The target is an AsnC family protein from Palleronia, and the sequence used may represent one domain of it. Its binding site combines a helical face and an adjoining loop with nearby strand, helix and loop residues. The binder is an antibody Fv. All structures here are computed, and each outcome reflects a prediction about the interface rather than a measured affinity.

Target sequence: MMNCVFIHLRCRPGSTYRVADALALKELHSELYSTSGDWDLLMKVYIPEGQDVGRFINDNFLDIEDIERSLTTLTFKAF

Starting heavy and light chains: VH: EVQLQQSGAELVKPGASVKLSCTASGFDIFYYPIHWVKQRPEQGLEWIGRINPYNGIIRYDPKFQGKATITADTSSNSAYLQVSSLTSEDTAVYYCARLGSTTLGMHYWGQGTSVTVSS VL: DIQMTQTTSSLSASLGDRVTISCRASQDIGERLNWYQQKPDGTVKLLIYYASTLQSGVPSRFSGSGSGTDYSLTISNLEQEDVATYFCQQLSVSLVTFGGGTKLEIK

Predicted structure:
């Protein structure tokens, strides 16, 4: 069983596609998009139940230098 | 320390199959795709494919589709490459490799497994 | 399909020389280009990733450059330990392709 989370990322100016390539090559995401507005990327991730969600995200996604900010949105129920 | 340890050299007959192993230590293969690379004697490197145990997706270079089969067993922290219908063209060293955590390249390599196809 | 071409299959240079190895992609690869060193014993080492980023622990005499379809690896102040075959590689989620390699020898 896996939990779905959404991660917004703001990247250093000019680095968005490099960050996207690095995230894509990890192949831990379900979907990854470039977005308009206050964020540069939106990533959908399924995390195994029993994992520490915060640690999992920090250890697997947020170690990339050009990520300046992130916002994780937890989900509780899909309809 | 991240390491990829490969199985020993193989001497096999034409028409047979061989299954090579790549055992990871220092990380969990569930979270890291394992790549396979072929090198024929005195030739360059050729990407065979990769397996992602996290989502179960396996990708092959079209050249190896139907020739190579990549699998993984997360309980033994191992990936496998099977090469079928062996010919002299399959005589090669086979490497497994993993990307670095923050790099966009294959930072970790196994030592290689030599496969010799002869009658 | 993406093809990676290293037109120089071997080259010979002297200690202390500056050596440039070229790699051409059949289409724009967006700097998704890596360089590897393979020693004569078969050991493979990542040198450069994403066209120009030096891998940790790699001597600074190695550098990468290029964009679009044309890329190069430069070795400044050539040393004996640099005797190896050098491979470029395009690496993306959809496909991974190596160049044919350039063997470097010391005169």
């Amino acid at each position: 069983m896996m939990n779905c989370v959404f991660i917004h990322l703001r990247c250093r100016p000019g680095s968005t596609y490099r960050v996207a390539d690095a995230l894509a090559l990890k192949e831990l995401h379900s979907e990854l998009y470039s977005t308009s507005g206050d964020w540069d990327l939106l990533m959908k991730v399924y995390i195994p139940e029993g994992q520490d969600v915060g640690r999992f995200i920090n250890d697997n996604f947020l170690d990339i230098e050009d990520i300046e900010r992130s916002l994780t949105t937890l989900t509780f129920k899909a309809f | 320390e991240v390491q990829l340890q490969q199985s020993g050299a193989e001497l096999v007959k034409p028409g047979a199959s061989v299954k090579l192993s790549c055992t990871a230590s220092g990380f969990d293969i569930f979270y890291y795709p394992i790549h396979w690379v072929k090198q024929r004697p005195e030739q360059g490197l050729e990407w065979i494919g990769r397996i992602n145990p996290y989502n179960g997706i396996i990708r092959y270079d079209p050249k190896f589709q139907g020739k190579a089969t990549i699998t993984a067993d997360t309980s033994s922290n191992s990936a496998y490459l099977q090469v079928s219908s062996l010919t002299s063209e399959d005589t090669a060293v086979y490497y497994c490799a993993r990307l670095g955590s923050t790099t966009l390249g294959m930072h970790y390599w196994g030592q290689g497994t030599s496969v010799t196809v002869s009658s | 399909d993406i093809q990676m071409t290293q037109t120089t299959s071997s080259l010979s240079a002297s200690l202390g020389d500056r050596v440039t190895i070229s790699c051409r992609a059949s289409q724009d690869i967006g700097e998704r280009l890596n360089w590897y060193q393979q020693k004569p014993d078969g050991t493979v080492k990542l040198l450069i990733y994403y066209a120009s980023t030096l891998q940790s622990g790699v001597p600074s005499r190695f550098s990468g450059s290029g964009s679009g379809t044309d890329y190069s690896l430069t070795i400044s102040n050539l040393e004996q330990e640099d005797v190896a075959t050098y491979f470029c590689q395009q690496l993306s989620v959809s496909l991974v392709t190596f160049g044919g390699g350039t063997k470097l020898e010391i005169k």

Numbering is sequential along each chain, not by an antibody scheme. At the start, the light-chain loops and CDR-H3 cover target Arg18, Asp21, Ala22, Ala24 and Leu25. CDR-H1 and CDR-H2 meet the target loop at Glu27 and Leu28 and extend toward Pro48, Gln51 and Phe56. Each mutant is built on, and compared with, the best design so far.

The first mutant combines heavy-chain N52D and L104V, and predicted binding is far weaker. Originally, Asn52 in CDR-H2 hydrogen-bonds to the backbone of target Glu27, and Leu104 in CDR-H3 covers target Asp21, Ala22 and Leu25. The mutant cannot be placed reliably, so its contacts are unknown. Repulsion from Glu27 and the shorter reach of valine are both plausible causes.

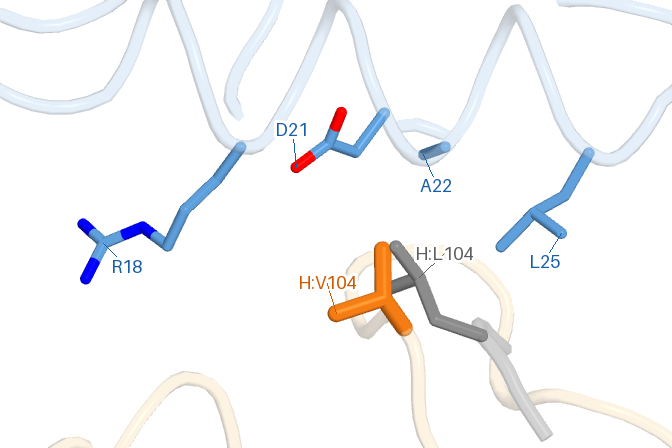
Heavy-chain L104V near target Arg18, Asp21, Ala22 and Leu25, with the old side chain gray, the new one orange and target residues blue. The close-ups each come from a single predicted structure, whose polar contacts are dashed; a bond that most other predictions lack is treated as absent in the text.

Heavy-chain F30N with light-chain R32Y is predicted to destabilize the complex severely. Phe30 has no persistent target contact, whereas Arg32 in CDR-L1 forms a salt bridge with target Asp21. The modelled arrangement is again uncertain. Tyrosine cannot replace that charge pairing, although removing Phe30 might also disturb CDR-H1.

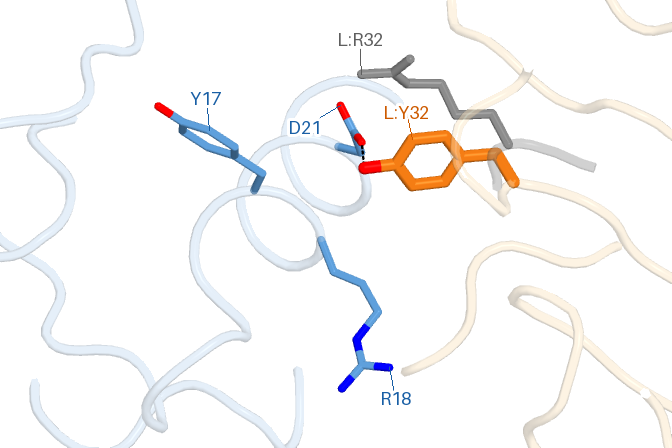
Light-chain R32Y with target Tyr17, Arg18 and Asp21.

With heavy-chain F30L and P33D, predicted affinity decreases. Position 30 stays off the target. Pro33 in CDR-H1 rests against target Glu27, but aspartate only grazes target Leu25. Heavy-chain Tyr31 shifts from target Phe56 to Asp59 and Asn60, and CDR-H2 loses its hydrogen bonds to the target backbone. An acid may be poorly tolerated so near Glu27.

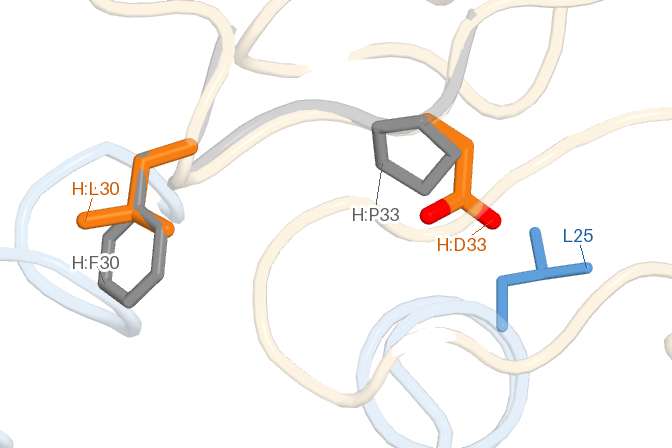
Heavy-chain P33D and F30L with target Leu25, the old binder superimposed on the new pose.

Heavy-chain Y54W and light-chain Y49E leave predicted binding essentially unchanged. Like tyrosine, Trp54 in CDR-H2 covers target Leu28, Pro48 and Phe56, though its hydrogen bond goes to the backbone of Leu28 instead of Tyr46. In the light-chain framework, Glu49 turns a marginal contact with target Arg18 into a salt bridge. This brings no net gain, and the starting design is kept.

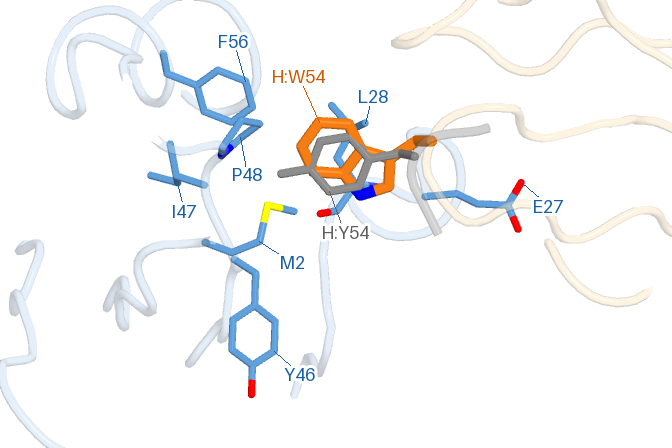
Heavy-chain Y54W with target Leu28, Tyr46, Pro48 and Phe56.

For heavy-chain Y32H plus T103G, predicted binding is stronger. Neither original residue contacts the target steadily, nor does His32, while Gly103 in CDR-H3 just brushes target Ala22 and Leu25. Heavy-chain Thr102 and Leu104 lose contact with target Asp63 and Leu25, respectively. The contacts do not explain the gain, though glycine may let the loop settle more easily. Both edits are carried forward.

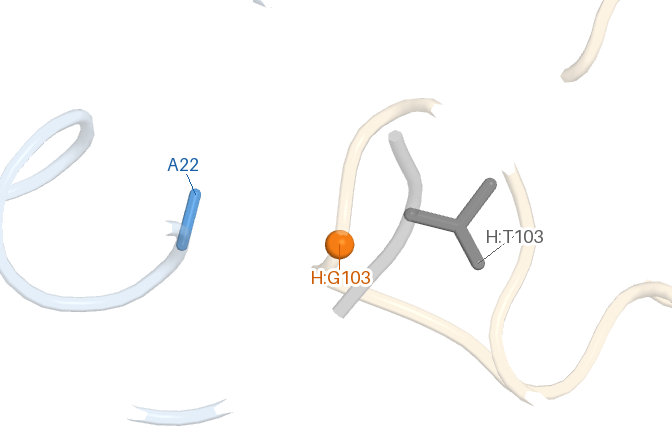
Heavy-chain T103G beside target Ala22.

Heavy-chain Y54F together with N55R is predicted to stabilize the complex. Phe54 gives up the hydrogen bond to target Tyr46 but still covers Leu28, Pro48 and Phe56, suggesting that the hydroxyl is dispensable. Asn55 only skims target Glu27, whereas the longer Arg55 lies along target His29 and hydrogen-bonds to its backbone. That added reach may account for the gain, and the pair is retained.

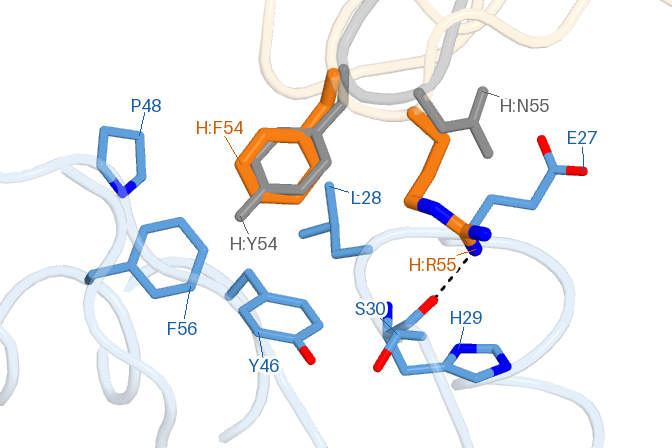
Heavy-chain Y54F and N55R with target Glu27, Leu28, His29, Tyr46, Pro48 and Phe56.

Introducing heavy-chain G103K and light-chain Y50Q lowers predicted affinity sharply. Lys103 presses against target Ala22 and Lys26, which glycine only grazes, bringing positive charges together. Heavy-chain Ser101 also loses its backbone hydrogen bond to Lys26. In CDR-L2, Tyr50 lies against target Arg18 and Asp21 and hydrogen-bonds to the latter, but glutamine keeps only the Arg18 contact. Either edit could be responsible.

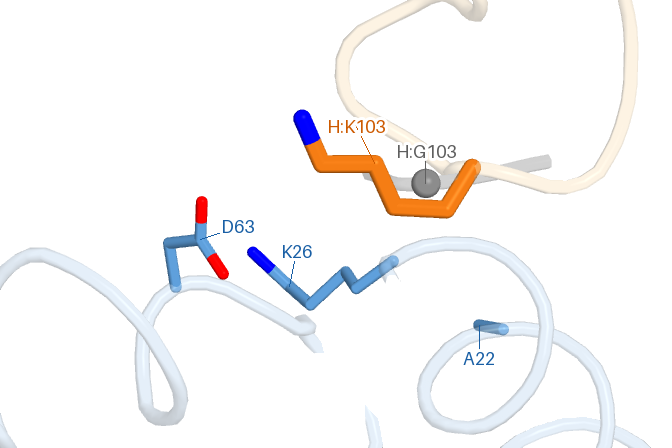
Heavy-chain G103K with target Ala22, Lys26 and Asp63.

Heavy-chain P33Y with light-chain L91N gives much weaker predicted binding. Tyr33 contacts target Lys26 and Glu27 more closely than proline does and hydrogen-bonds to Glu27, but the bond from heavy-chain Ser101 to Lys26 disappears. In CDR-L3, Asn91 still meets target Leu25, now setting a polar amide against a hydrophobic side chain. That mismatch, or crowding by tyrosine, may outweigh the new contacts.

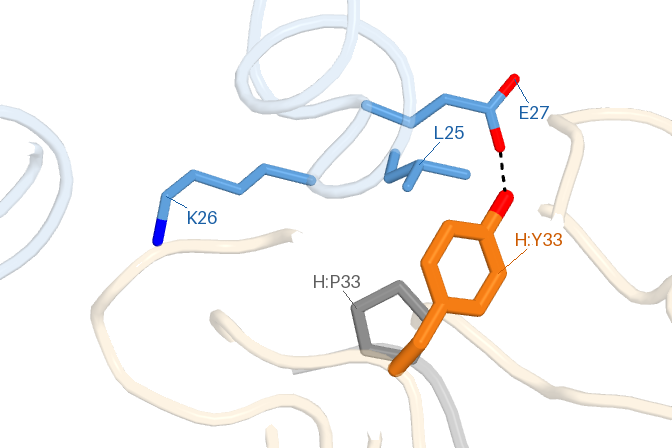
Heavy-chain P33Y with target Leu25, Lys26 and Glu27.

The mutant carrying heavy-chain R50P and light-chain Y50F is predicted to destabilize the complex greatly. Proline abolishes the salt bridge from heavy-chain Arg50 to target Glu27 and may distort the base of CDR-H2. Light-chain Phe50 stays against target Arg18 but loses both the packing and the hydrogen bond with Asp21. Two of the target's acids thus lose a partner at once.

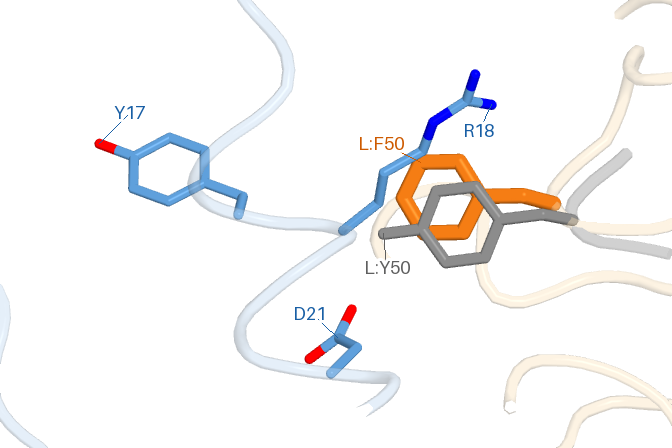
Light-chain Y50F with target Tyr17, Arg18 and Asp21.

Predicted affinity increases with heavy-chain N52S and light-chain Y49R. Ser52 drops asparagine's bond to the backbone of target Glu27 but still hydrogen-bonds to that residue and fits closely against it, joined by heavy-chain Ile57. Light-chain Arg49 forms a salt bridge with target Glu65, despite lying near the like-charged Arg18 that tyrosine grazed. A snugger fit and the new charge pair may both contribute. This mutant becomes the best design so far.

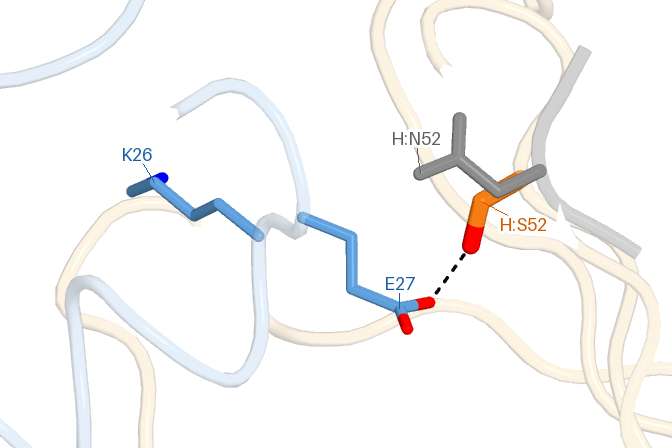
Heavy-chain N52S with target Lys26 and Glu27.

When heavy-chain P33D is paired with light-chain Y50H, predicted binding is weaker. Pro33 rests on target Lys26 in the best design so far, whereas Asp33 sits against the like-charged Glu27, which loses its hydrogen bond from heavy-chain Ser52. Light-chain His50 preserves the Arg18 contact and the hydrogen bond to target Asp21, but not the packing against Asp21. Charge repulsion would fit both mutants containing P33D.

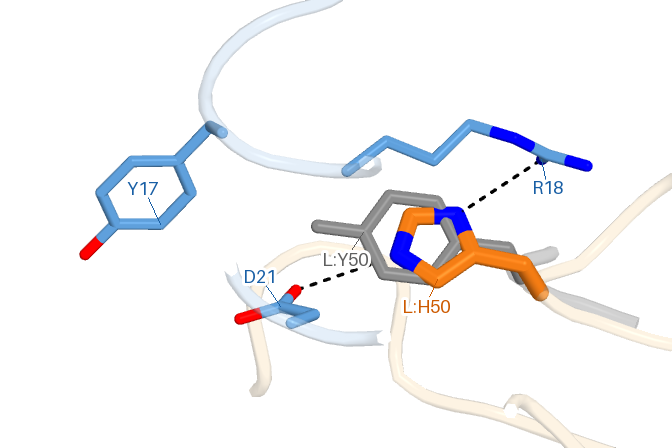
Light-chain Y50H with target Tyr17, Arg18 and Asp21.

Light-chain R49N and Y50P together decrease predicted affinity. Asn49 lacks the salt bridge to target Glu65, and Pro50 leaves Asp21 and makes only a glancing contact with Arg18. Light-chain Thr53 also loses its hydrogen bond to Arg18. A new salt bridge from heavy-chain Arg59 to target Glu27 apparently cannot compensate for this loosening around CDR-L2.

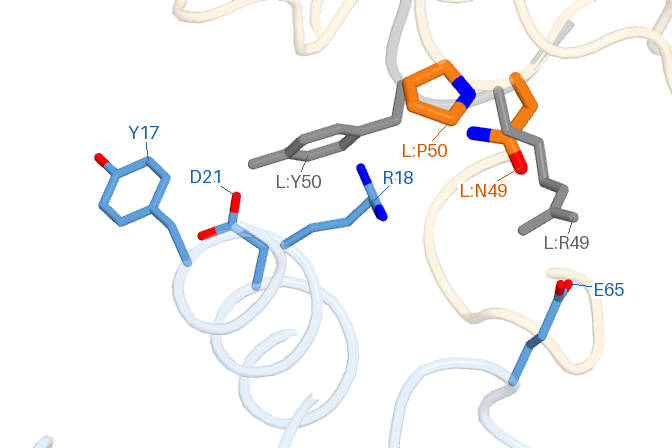
Light-chain Y50P and R49N with target Arg18, Asp21 and Glu65.

Heavy-chain L99Y plus light-chain Y50K produces a large drop in predicted affinity. Tyr99 in CDR-H3 contacts target Leu25 as leucine does. Lys50 gains salt bridges to target Glu65 and Asp66, but abandons Asp21 and places its charge beside Arg18. Heavy-chain Leu104 and light-chain Thr53 both disengage from Arg18. These losses seem to outweigh the salt bridges, although the bulk of Tyr99 may also matter.

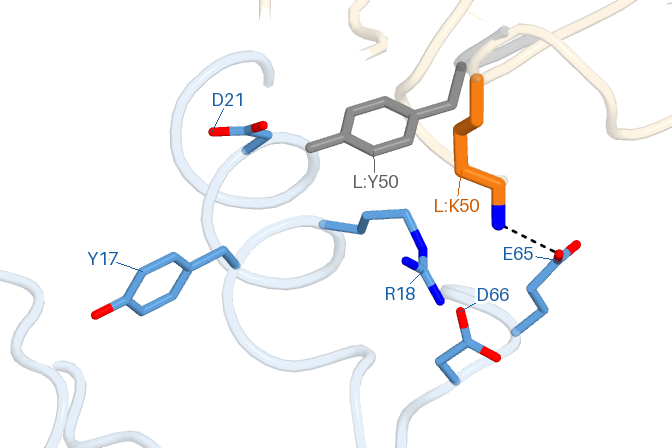
Light-chain Y50K with target Arg18, Asp21, Glu65 and Asp66.

With heavy-chain F54L and light-chain V93T, predicted binding is about the same. Leu54 keeps target Leu28 but no longer reaches Pro48 or Phe56, so full aromatic coverage appears unnecessary. Thr93 in CDR-L3, similar in shape to valine, preserves the contacts with target Ala24 and Leu25. Neither edit is adopted.

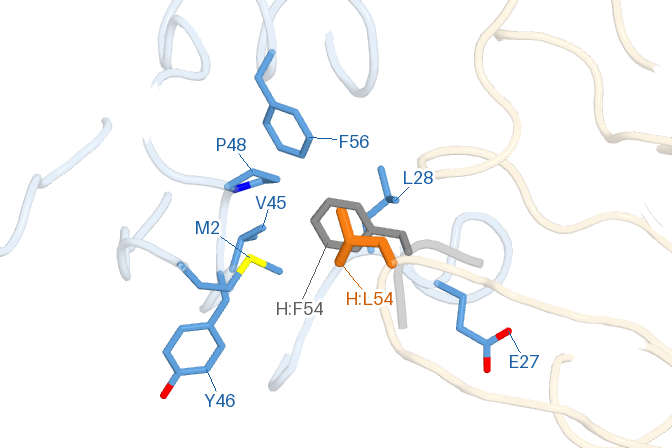
Heavy-chain F54L with target Leu28, Pro48 and Phe56.

Heavy-chain H32E and L99V have little net effect on predicted affinity. Glu32 replaces a faint contact with target Asn60 by a salt bridge to Lys26, while the shorter Val99 withdraws from target Leu25. Heavy-chain Thr102 also gains a backbone hydrogen bond with target Glu65. Polar gains may offset the lost hydrophobic contact, and the best design so far stands.

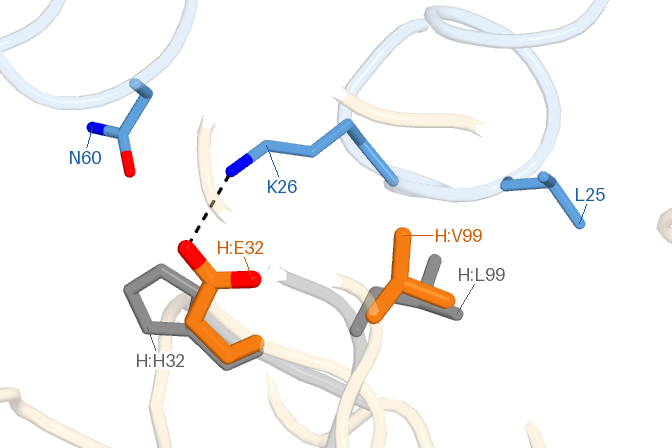
Heavy-chain H32E and L99V with target Leu25, Lys26 and Asn60.

Combining heavy-chain F54I with R55S is predicted to destabilize the complex. Ile54 retains only target Leu28, and Ser55 loses arginine's contacts with Leu28 and His29, including the backbone hydrogen bond. Since Leu54 gives up the same contacts as Ile54 without an evident penalty, losing Arg55 is the likelier cause, though the branching of isoleucine could contribute.

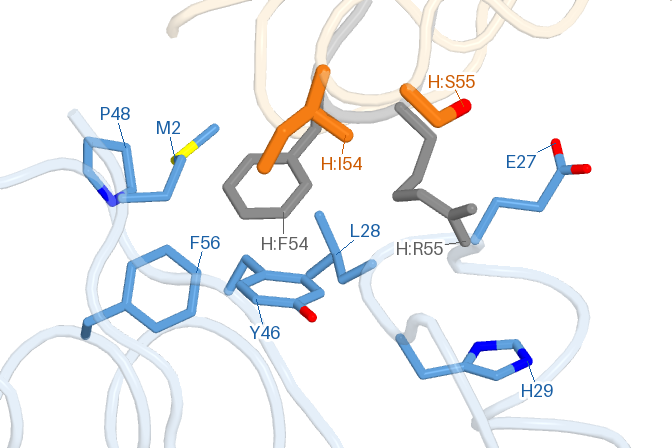
Heavy-chain F54I and R55S with target Leu28, His29, Pro48 and Phe56.

For heavy-chain S52H with light-chain V93L, predicted binding is weaker. His52 hydrogen-bonds to the backbone of target Lys26 and Glu27, and Leu93 extends valine's contacts from target Ala24 and Leu25 to Glu27. However, heavy-chain Pro33, Phe54 and Arg55 lose contact with target Lys26, Phe56 and Leu28, respectively. The larger side chains may displace their neighbors around the target loop.

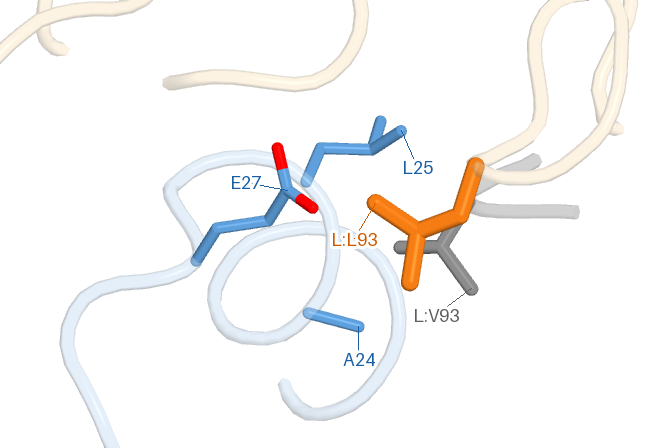
Light-chain V93L with target Ala24, Leu25 and Glu27.

The best design overall carries heavy-chain Y32H, N52S, Y54F, N55R and T103G and light-chain Y49R. Its predicted binding is much stronger than that of the starting design, and its interface is modelled with confidence.

Final heavy and light chains: VH: EVQLQQSGAELVKPGASVKLSCTASGFDIFYHPIHWVKQRPEQGLEWIGRISPFRGIIRYDPKFQGKATITADTSSNSAYLQVSSLTSEDTAVYYCARLGSTGLGMHYWGQGTSVTVSS VL: DIQMTQTTSSLSASLGDRVTISCRASQDIGERLNWYQQKPDGTVKLLIRYASTLQSGVPSRFSGSGSGTDYSLTISNLEQEDVATYFCQQLSVSLVTFGGGTKLEIK

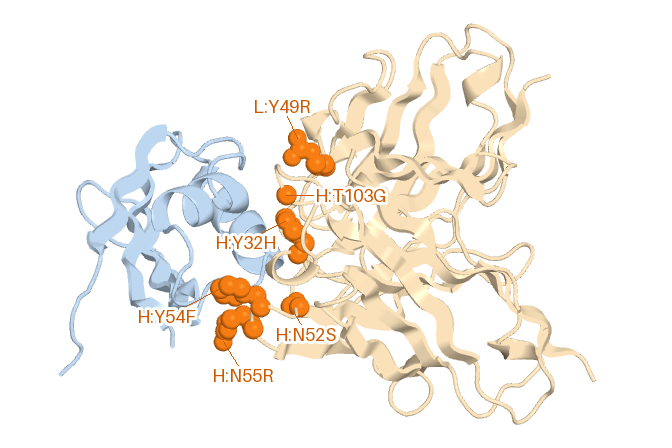
The final complex, with the target pale blue, the binder pale orange and side chains that differ from the start as orange spheres.

Because the edits come in pairs, individual preferences remain inferences. The predictions favor basic or hydrogen-bonding partners for the target's acids: light-chain Arg32 and Tyr50 at Asp21, light-chain Arg49 at Glu65, and heavy-chain Arg50 with a small Ser52 at Glu27. They also favor hydrophobic cover for the target helix around Ala22 and Leu25, supplied by heavy-chain Leu99 and Leu104 and light-chain Leu91 and Val93. At target Leu28 and His29, the preferred arrangement is an aromatic or leucine side chain at heavy-chain position 54, beside an arginine that reaches the target backbone. Heavy-chain positions 33 and 103 fare best as proline and glycine.

The predictions disfavor acids beside target Glu27, lysine beside target Lys26, added bulk around the Glu27 loop, and replacing light-chain Tyr50, since every mutant lacking it has weaker predicted binding. New salt bridges and hydrogen bonds offer no dependable gain when they come at the expense of established contacts.